The starting design was a 65-residue minibinder modelled against a bacterial SseB C-terminal domain-containing protein. Its first strand paired with a target strand, while its second helix and the rest of its sheet covered the surrounding surface. All structures and binding effects described here were computed, and none was measured.

Target sequence: MANEQNFLDDPRPEGRQPIPPGHIPLLEAIFSQTPEVEMVLAFTVRAEGVMQSDATFGIWLREDMAHEDKLETMRQLAQAFHVIVEPNYYLDLMLVSPRDRALWQMAVENGDIIYVREEEAVAQQLEQIFQQPPIADEERDIEVMRVL

Starting design: MELRELLDEAGVDYDRFIEKVEEVYREYLAPSDNDVIFLYKGFLIEFLADGRIYVEYNGEIVQIR

Computed backbone of the complex, before any changes:
């Protein structure tokens, strides 16, 4: 019989499942041990107050990093997560720019803050995000995308 | 190298991958005014603000849009 965790590659409607409680502290330890990480949001909807395996983690890295170093940090985070969750499930990671007000606003409105390195600095950044006027919605058209 | 070849190498279903890329585009990139980098099943997917999409796996980079 196939292992249920291996079904994360399967398009079955039941792919979402609760993250085991013992995994959350291990994921948080990865963030605390990665000094480039400033803040992490889980901005996929919780079901019944419990974080689900299809959660997307929005990762805020230090601004003073070169792009290639940010990509490498994201790969290292993904590898560390894979060690914890394999073969149970995959967690999605997204690198989020502090300058992406719309995405951060959506994440804060719909997600949970699950890690903060320096609370005072992050609080100031969040206040700036919500105090600035909204940018124009027409800067990027929403279209049905055809990939290939 | 083509995207399907990378997905075959990784053992990732093509249709499932495309569904995920389209989901990320609609739910996260479309409201964004900056690039979005997403990691999915070992793939690094760069969604550029100008609409280009790059996929990286095992050092191979393919532009898919």
């Amino acid at each position: 019989m196939a292992n249920e965790q291996n079904f994360l590659d399967d398009p079955r409607p039941e792919g979402r499942q609760p993250i085991p409680p013992g995994h959350i502290p291990l994921l948080e330890a990865i963030f605390s041990q990665t000094p480039e990480v400033e803040m992490v949001l889980a901005f996929t909807v919780r079901a019944e107050g419990v974080m689900q395996s299809d959660a997307t983690f929005g990762i805020w890295l230090r601004e003073d990093m070169a792009h290639e170093d940010k990509l490498e940090t994201m790969r290292q985070l993904a590898q560390a997560f894979h060690v914890i969750v394999e073969p149970n499930y995959y967690l999605d990671l997204m690198l989020v720019s502090p300058r992406d007000r719309a995405l951060w606003q959506m994440a804060v409105e719909n997600g949970d803050i699950i890690y903060v390195r320096e609370e005072e600095a992050v609080a100031q950044q969040l206040e700036q995000i919500f105090q600035q006027p909204p940018i124009a919605d027409e800067e990027r058209d929403i279209e049905v995308m055809r990939v290939l | 190298m083509e995207l399907r070849e990378l997905l075959d190498e990784a053992g990732v279903d093509y249709d499932r991958f495309i569904e995920k890329v389209e989901e990320v585009y609609r739910e996260y990139l479309a409201p964004s005014d900056n690039d979005v980098i997403f990691l999915y099943k070992g793939f690094l997917i760069e969604f550029l603000a100008d609409g280009r999409i790059y996929v990286e796996y095992n050092g191979e980079i393919v532009q898919i849009r």

Binder Ile37 and Leu39 made the strand pairing, through backbone hydrogen bonds to target Leu95 and Leu93. Below, mutated residues always belong to the binder, and the partners they touch belong to the target.

The first variant combined Asp33→Ser, Leu39→Phe and Ile53→Val. Asp33 had touched Ile135 and sat near the like-charged Asp100, Leu39 lay against Met74 and Leu93, and Ile53 met Met145. Together the mutations decreased predicted affinity, and no reliable pose emerged. Any relief of charge repulsion may have been outweighed by a ring crowding the strand pairing.

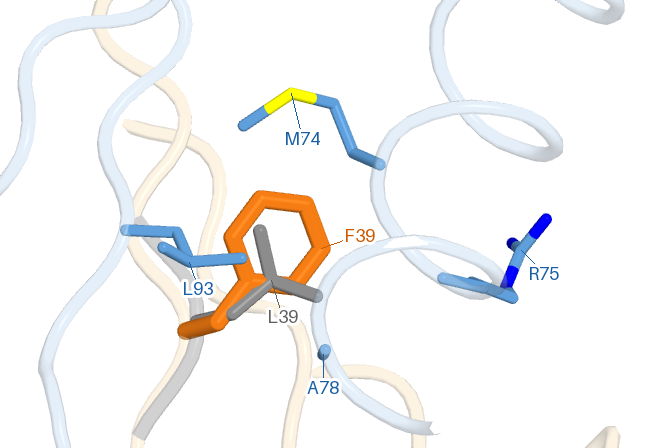
Leu39→Phe overlaid on the earlier pose near target Met74, Arg75, Ala78 and Leu93, with the old side chain gray, the new one orange and the target blue. Throughout, dashed lines are the polar contacts of just the one model drawn; the discussion ignores those that don't recur across predictions.

Lys20→Arg and Ile37→Tyr replaced a salt-bridge partner of Asp92 and a side chain resting on Leu71 and Leu95. Predicted binding was impaired, with the binder's placement uncertain. Arginine kept the charge, so tyrosine's bulk seemed the likelier cause.

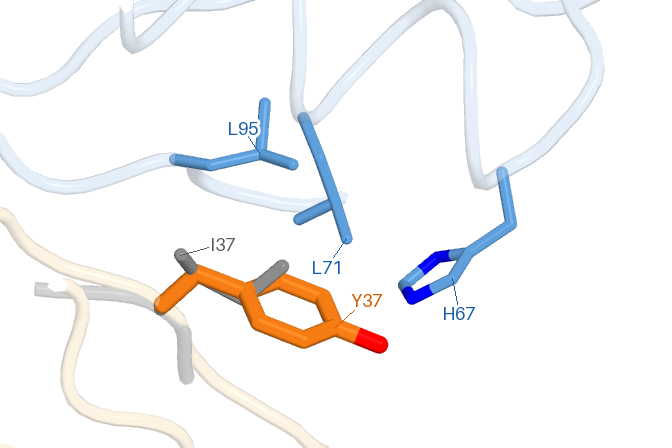
Ile37→Tyr overlaid on the earlier pose near target His67, Leu71 and Leu95.

Tyr14→Phe and Glu56→Gln altered a contact with Leu148 and a salt bridge to Arg75. The computed verdict was a loss, without a dependable pose. Neutral glutamine could not have preserved that charge pairing, though the missing tyrosine hydroxyl may also have mattered.

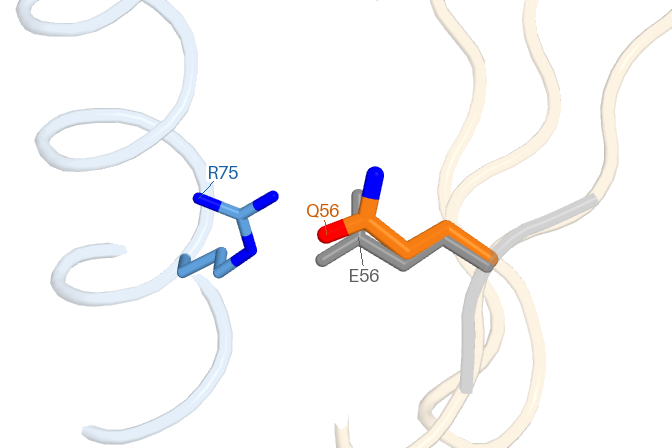
Glu56→Gln overlaid on the earlier pose near target Arg75.

Next came Glu22→Tyr, Ala30→Gly and Glu46→Gln. Glu22 had leaned on Met145, Ala30 grazed Arg140, and Glu46 hydrogen-bonded to His67. Expected affinity fell, and the model found no firm placement. Glycine may have loosened the loop, or glutamine may have suited the histidine less well.

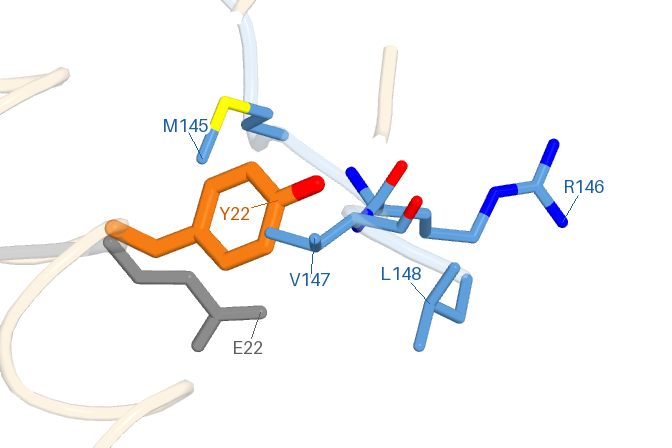
Glu22→Tyr overlaid on the earlier pose near target Met145, Arg146, Val147 and Leu148.

Leu29→Glu, Asn34→Pro and Ile37→Val were tried together. Leu29 had brushed Arg140, Asn34 touched Asp100 and hydrogen-bonded to the Arg99 backbone, and Ile37 met Leu71 and Leu95. Modelled binding was weaker, and the pose was unresolved. Proline could not have donated asparagine's hydrogen bond and may have distorted the approach to the first strand.

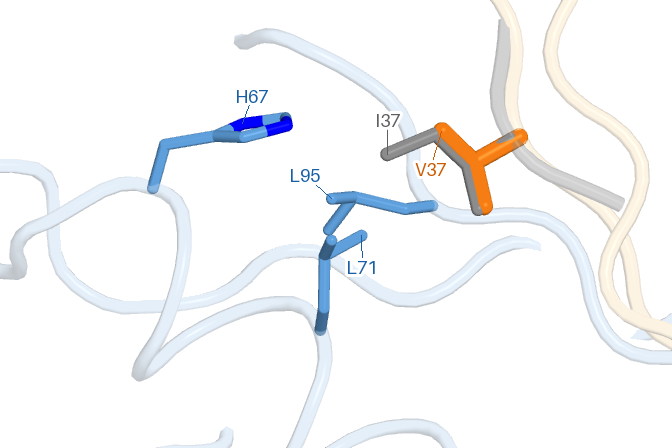
Ile37→Val overlaid on the earlier pose near target His67, Leu71 and Leu95.

Leu44→Tyr and Glu46→Thr changed neighbors on the second strand, which had met Leu71 and Arg75, and His67, respectively. The prediction was a loss, with no trustworthy pose. Tyrosine may have been too large against the target helix, and threonine too short to reach the histidine.

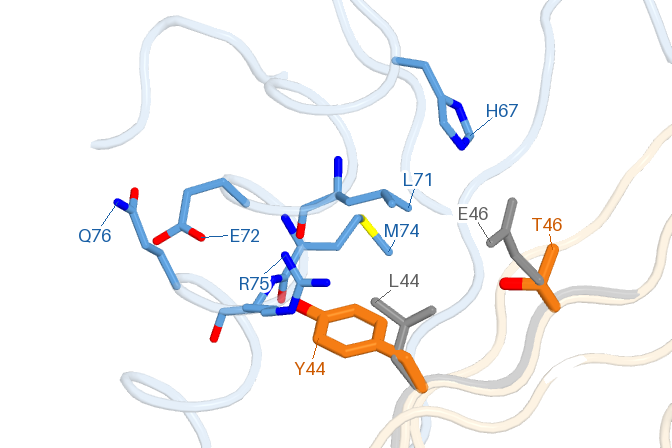
Leu44→Tyr and Glu46→Thr overlaid on the earlier pose near target His67, Leu71, Met74 and Arg75.

Glu22→Lys reversed a charge beside Met145, while Ala30→Val enlarged a residue at the edge of Arg140. The pair lowered predicted affinity and left the placement in doubt. These modest contacts did not explain the result.

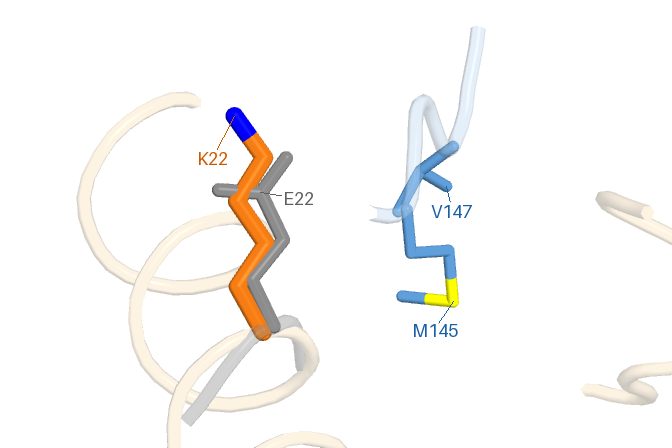
Glu22→Lys overlaid on the earlier pose near target Met145 and Val147.

Glu27→Ala and Ile37→Val shortened one residue that skimmed Met106 and another that rested on Leu71 and Leu95. Predicted binding was greatly improved, and this variant became the working design. Both positions kept their contacts, including the backbone bond to Leu95, and binder Lys41 gained a salt bridge to target Glu14. Alanine may have steadied the helix, or valine eased the strand's fit. Valine had also appeared in a losing variant, so neither mutation could take sole credit.

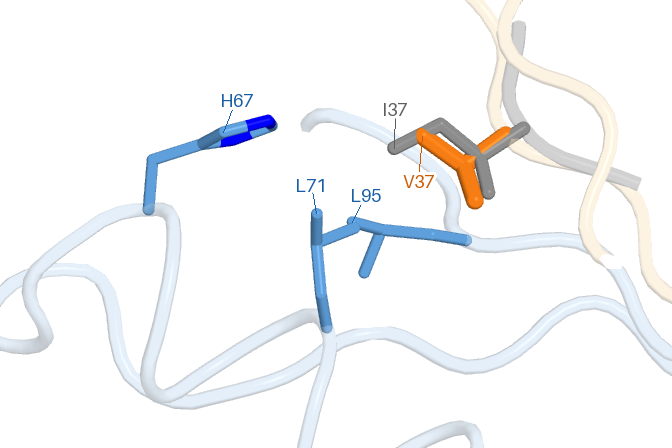
Ile37→Val near target His67, Leu71 and Leu95.

Tyr28→Arg and Leu44→Thr followed. Tyr28 had nestled among Phe43, Thr56, Met94, Leu103 and Met106, while Leu44 lay on Leu71 and Arg75. The computed verdict was a large loss, with no credible pose. Putting a charge into a mostly nonpolar patch was probably costly, and threonine offered less packing surface than leucine.

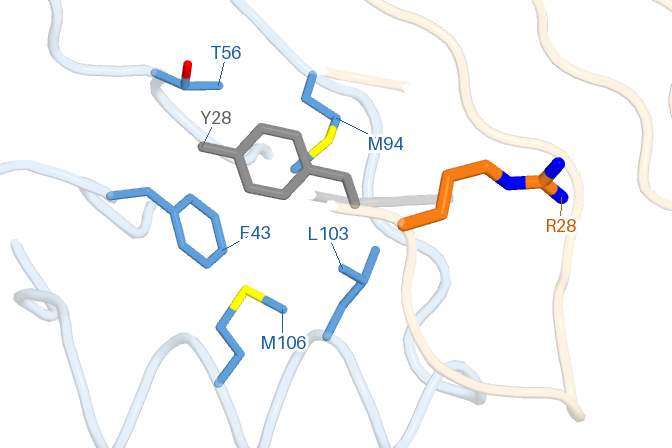
Tyr28→Arg overlaid on the earlier pose near target Phe43, Thr56, Met94, Leu103 and Met106.

Arg26→Met changed a residue with no lasting target contact, and Leu39→Tyr changed the one against Met74 and Leu93. Predicted affinity dropped sharply, and the binder had no settled position. As with phenylalanine earlier, a ring may not have fitted at position 39.

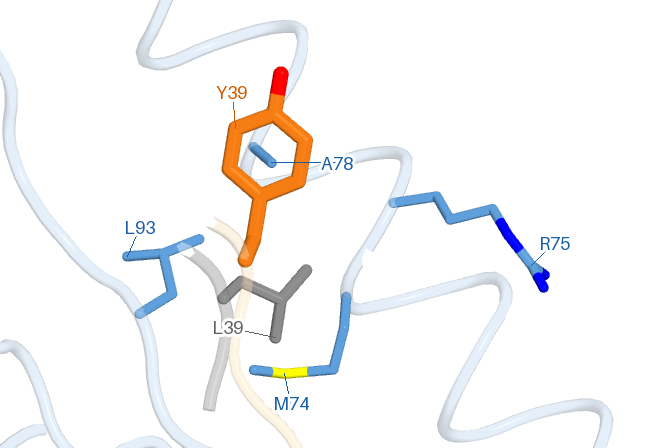
Leu39→Tyr near target Met74, Arg75, Ala78 and Leu93.

Leu39→Gln and Glu46→Arg revisited the contacts with Met74 and Leu93 and the hydrogen bond to His67. Modelled binding was severely impaired, without a reliable pose. Glutamine put a polar group into a greasy site, and arginine brought positive charge toward a helix bearing Arg75; either could have been responsible.

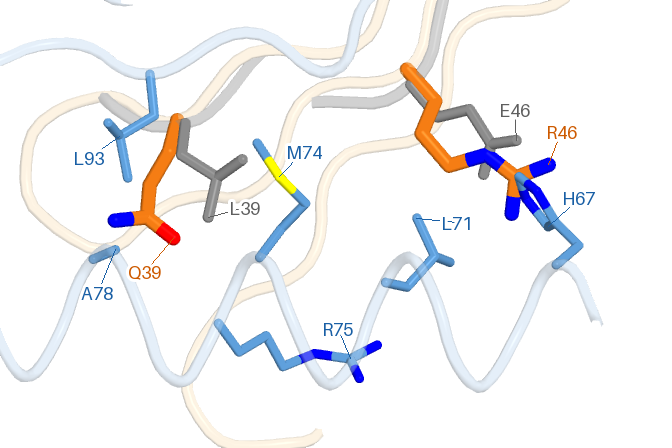
Leu39→Gln and Glu46→Arg overlaid on the earlier pose near target His67, Leu71, Met74, Arg75 and Leu93.

Tyr28→Leu, Asn34→Gln and Val37→Ile altered residues touching the patch around Phe43, the loop at Asp100, and Leu71 and Leu95, respectively. The predicted loss was large, and the placement unclear. Leucine was nonpolar but may have lacked the ring's breadth, and restoring isoleucine may have undone some of the earlier gain.

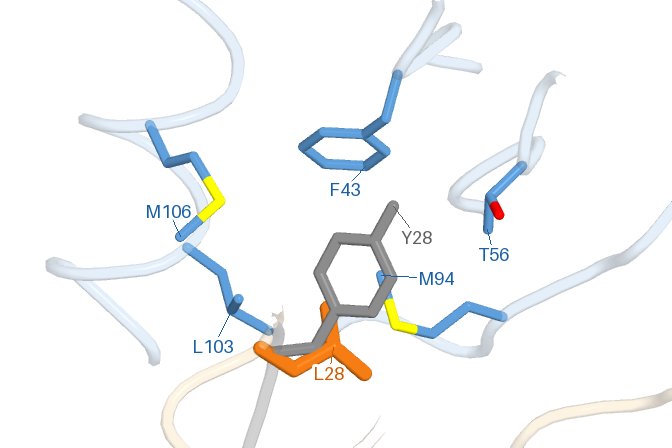
Tyr28→Leu overlaid on the earlier pose near target Phe43, Thr56, Met94, Leu103 and Met106.

Tyr40→His and Lys41→Arg came next. Tyr40 had only grazed Asp92, while Lys41 lay on Tyr90 and paired with Glu14. The mutations increased predicted affinity, and both entered the working design. His40 now packed against Asp92 and hydrogen-bonded to it, while Arg41 kept the Tyr90 contact without the salt bridge. The compact histidine plausibly presented a better-placed donor, although its effect was not isolated.

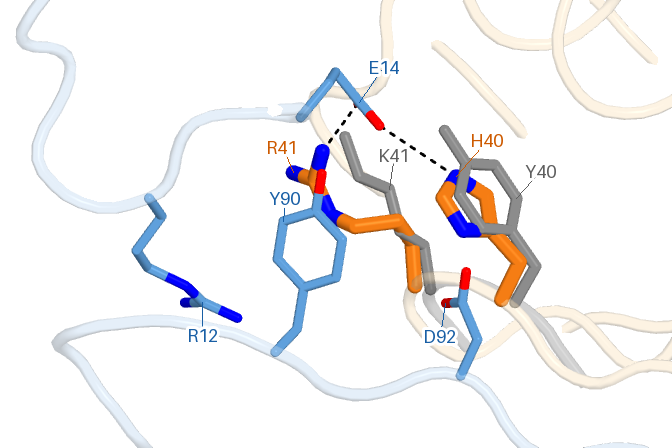
Lys41→Arg and Tyr40→His near target Arg12, Glu14, Tyr90 and Asp92.

Ile18→Met, Ser32→Tyr and Leu39→Ile replaced a faint contact with Val147, a hydrogen bond to Asp100, and the packing against Met74 and Leu93. Predicted binding was improved, and all three were carried forward. The pose shifted, and Tyr32 spread over Ala102, Leu103 and Met106. Ile39 met Met74 and Ala78 while keeping its backbone bond to Leu93, and Met18 made no lasting contact. Binder Asn34 lost a hydrogen bond to Asp100, so added nonpolar packing may have outweighed the polar contacts given up.

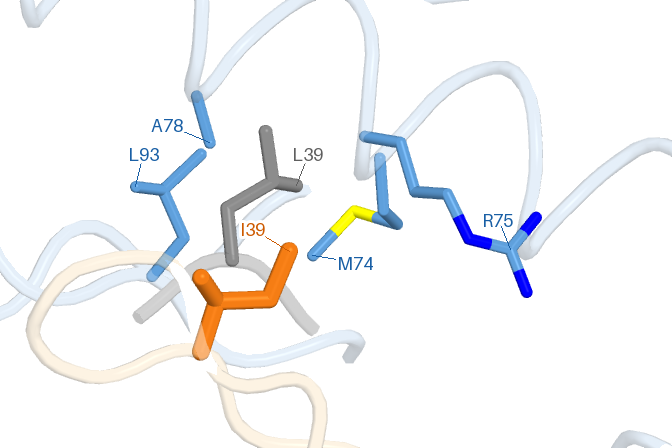
Leu39→Ile near target Met74, Arg75, Ala78 and Leu93.

Glu23→Leu and Tyr54→Met changed residues without steady contacts, alongside Arg41→Met, where arginine by then both touched and hydrogen-bonded to Tyr90. The computed verdict was a loss. Met41 kept only the packing, Leu23 brushed Leu148, and Met54 made no steady contact. The pose shifted and binder Tyr32 left Met106, which together with the missing hydrogen bond could explain the decline.

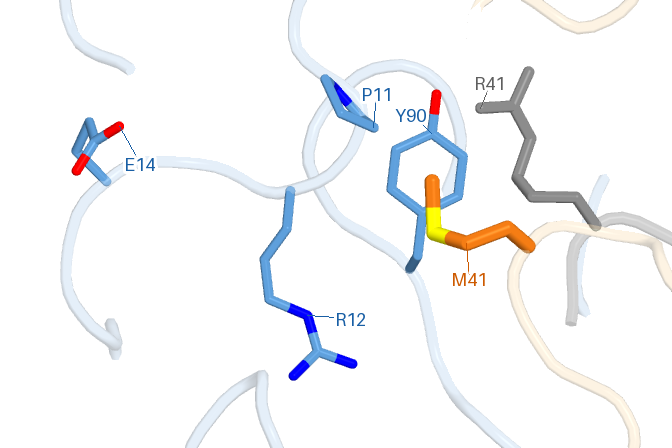
Arg41→Met near target Pro11, Arg12, Glu14 and Tyr90.

Tyr28→Ser, Ile39→Gln and Arg52→Leu replaced the ring in the Phe43 patch, the side chain on Met74 and Ala78, and a marginal contact with Val144. Predicted affinity decreased greatly, and the binder took a different pose. Ser28 and Leu52 had no steady partners, while Gln39 touched Ala78 and Leu93 and kept the backbone bond. Strand pairing apparently could not compensate for the lost nonpolar packing.

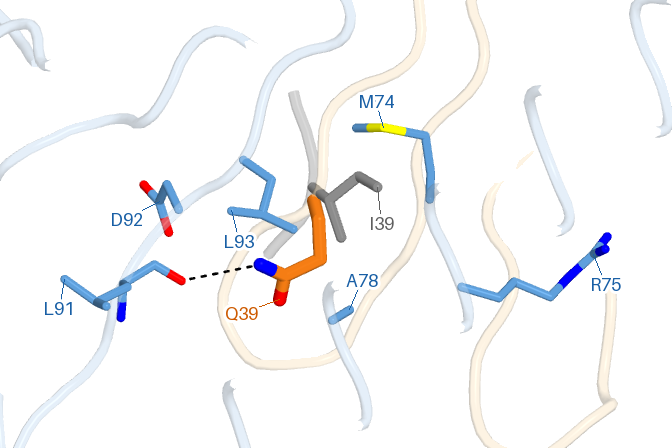
Ile39→Gln near target Met74, Arg75, Ala78, Asp92 and Leu93.

The best design carried Ile18→Met, Glu27→Ala, Ser32→Tyr, Ile37→Val, Leu39→Ile, Tyr40→His and Lys41→Arg. It was predicted to bind far better than the start, with a confidently modelled interface.

Final design: MELRELLDEAGVDYDRFMEKVEEVYRAYLAPYDNDVVFIHRGFLIEFLADGRIYVEYNGEIVQIR

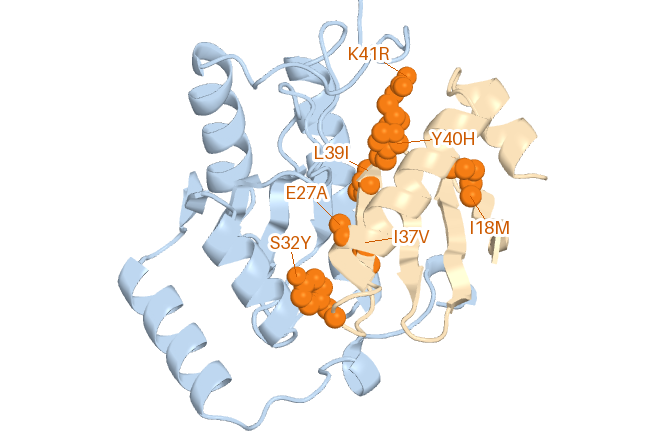
The final complex, with the target pale blue, the binder pale orange and side chains differing from the start as orange spheres.

Every variant changed several residues, so preferences at single positions remained inferences. The predictions favored a strand paired with target Leu93 and Leu95, with compact, branched nonpolar side chains at binder positions 37 and 39 and Phe38 against target Met94. They also favored binder Tyr28 and Tyr32 on the patch around target Leu103 and Met106, and Leu44 against target Leu71 and Arg75. Around this core, binder Lys20 and His40 met target Asp92, Arg41 met Tyr90, Glu46 met His67, and Glu56 met Arg75. The changes to avoid, by these predictions, were rings at binder positions 37 or 39, glutamine at 39, replacement of Tyr28 or Leu44, and removal of the acids at 46 and 56.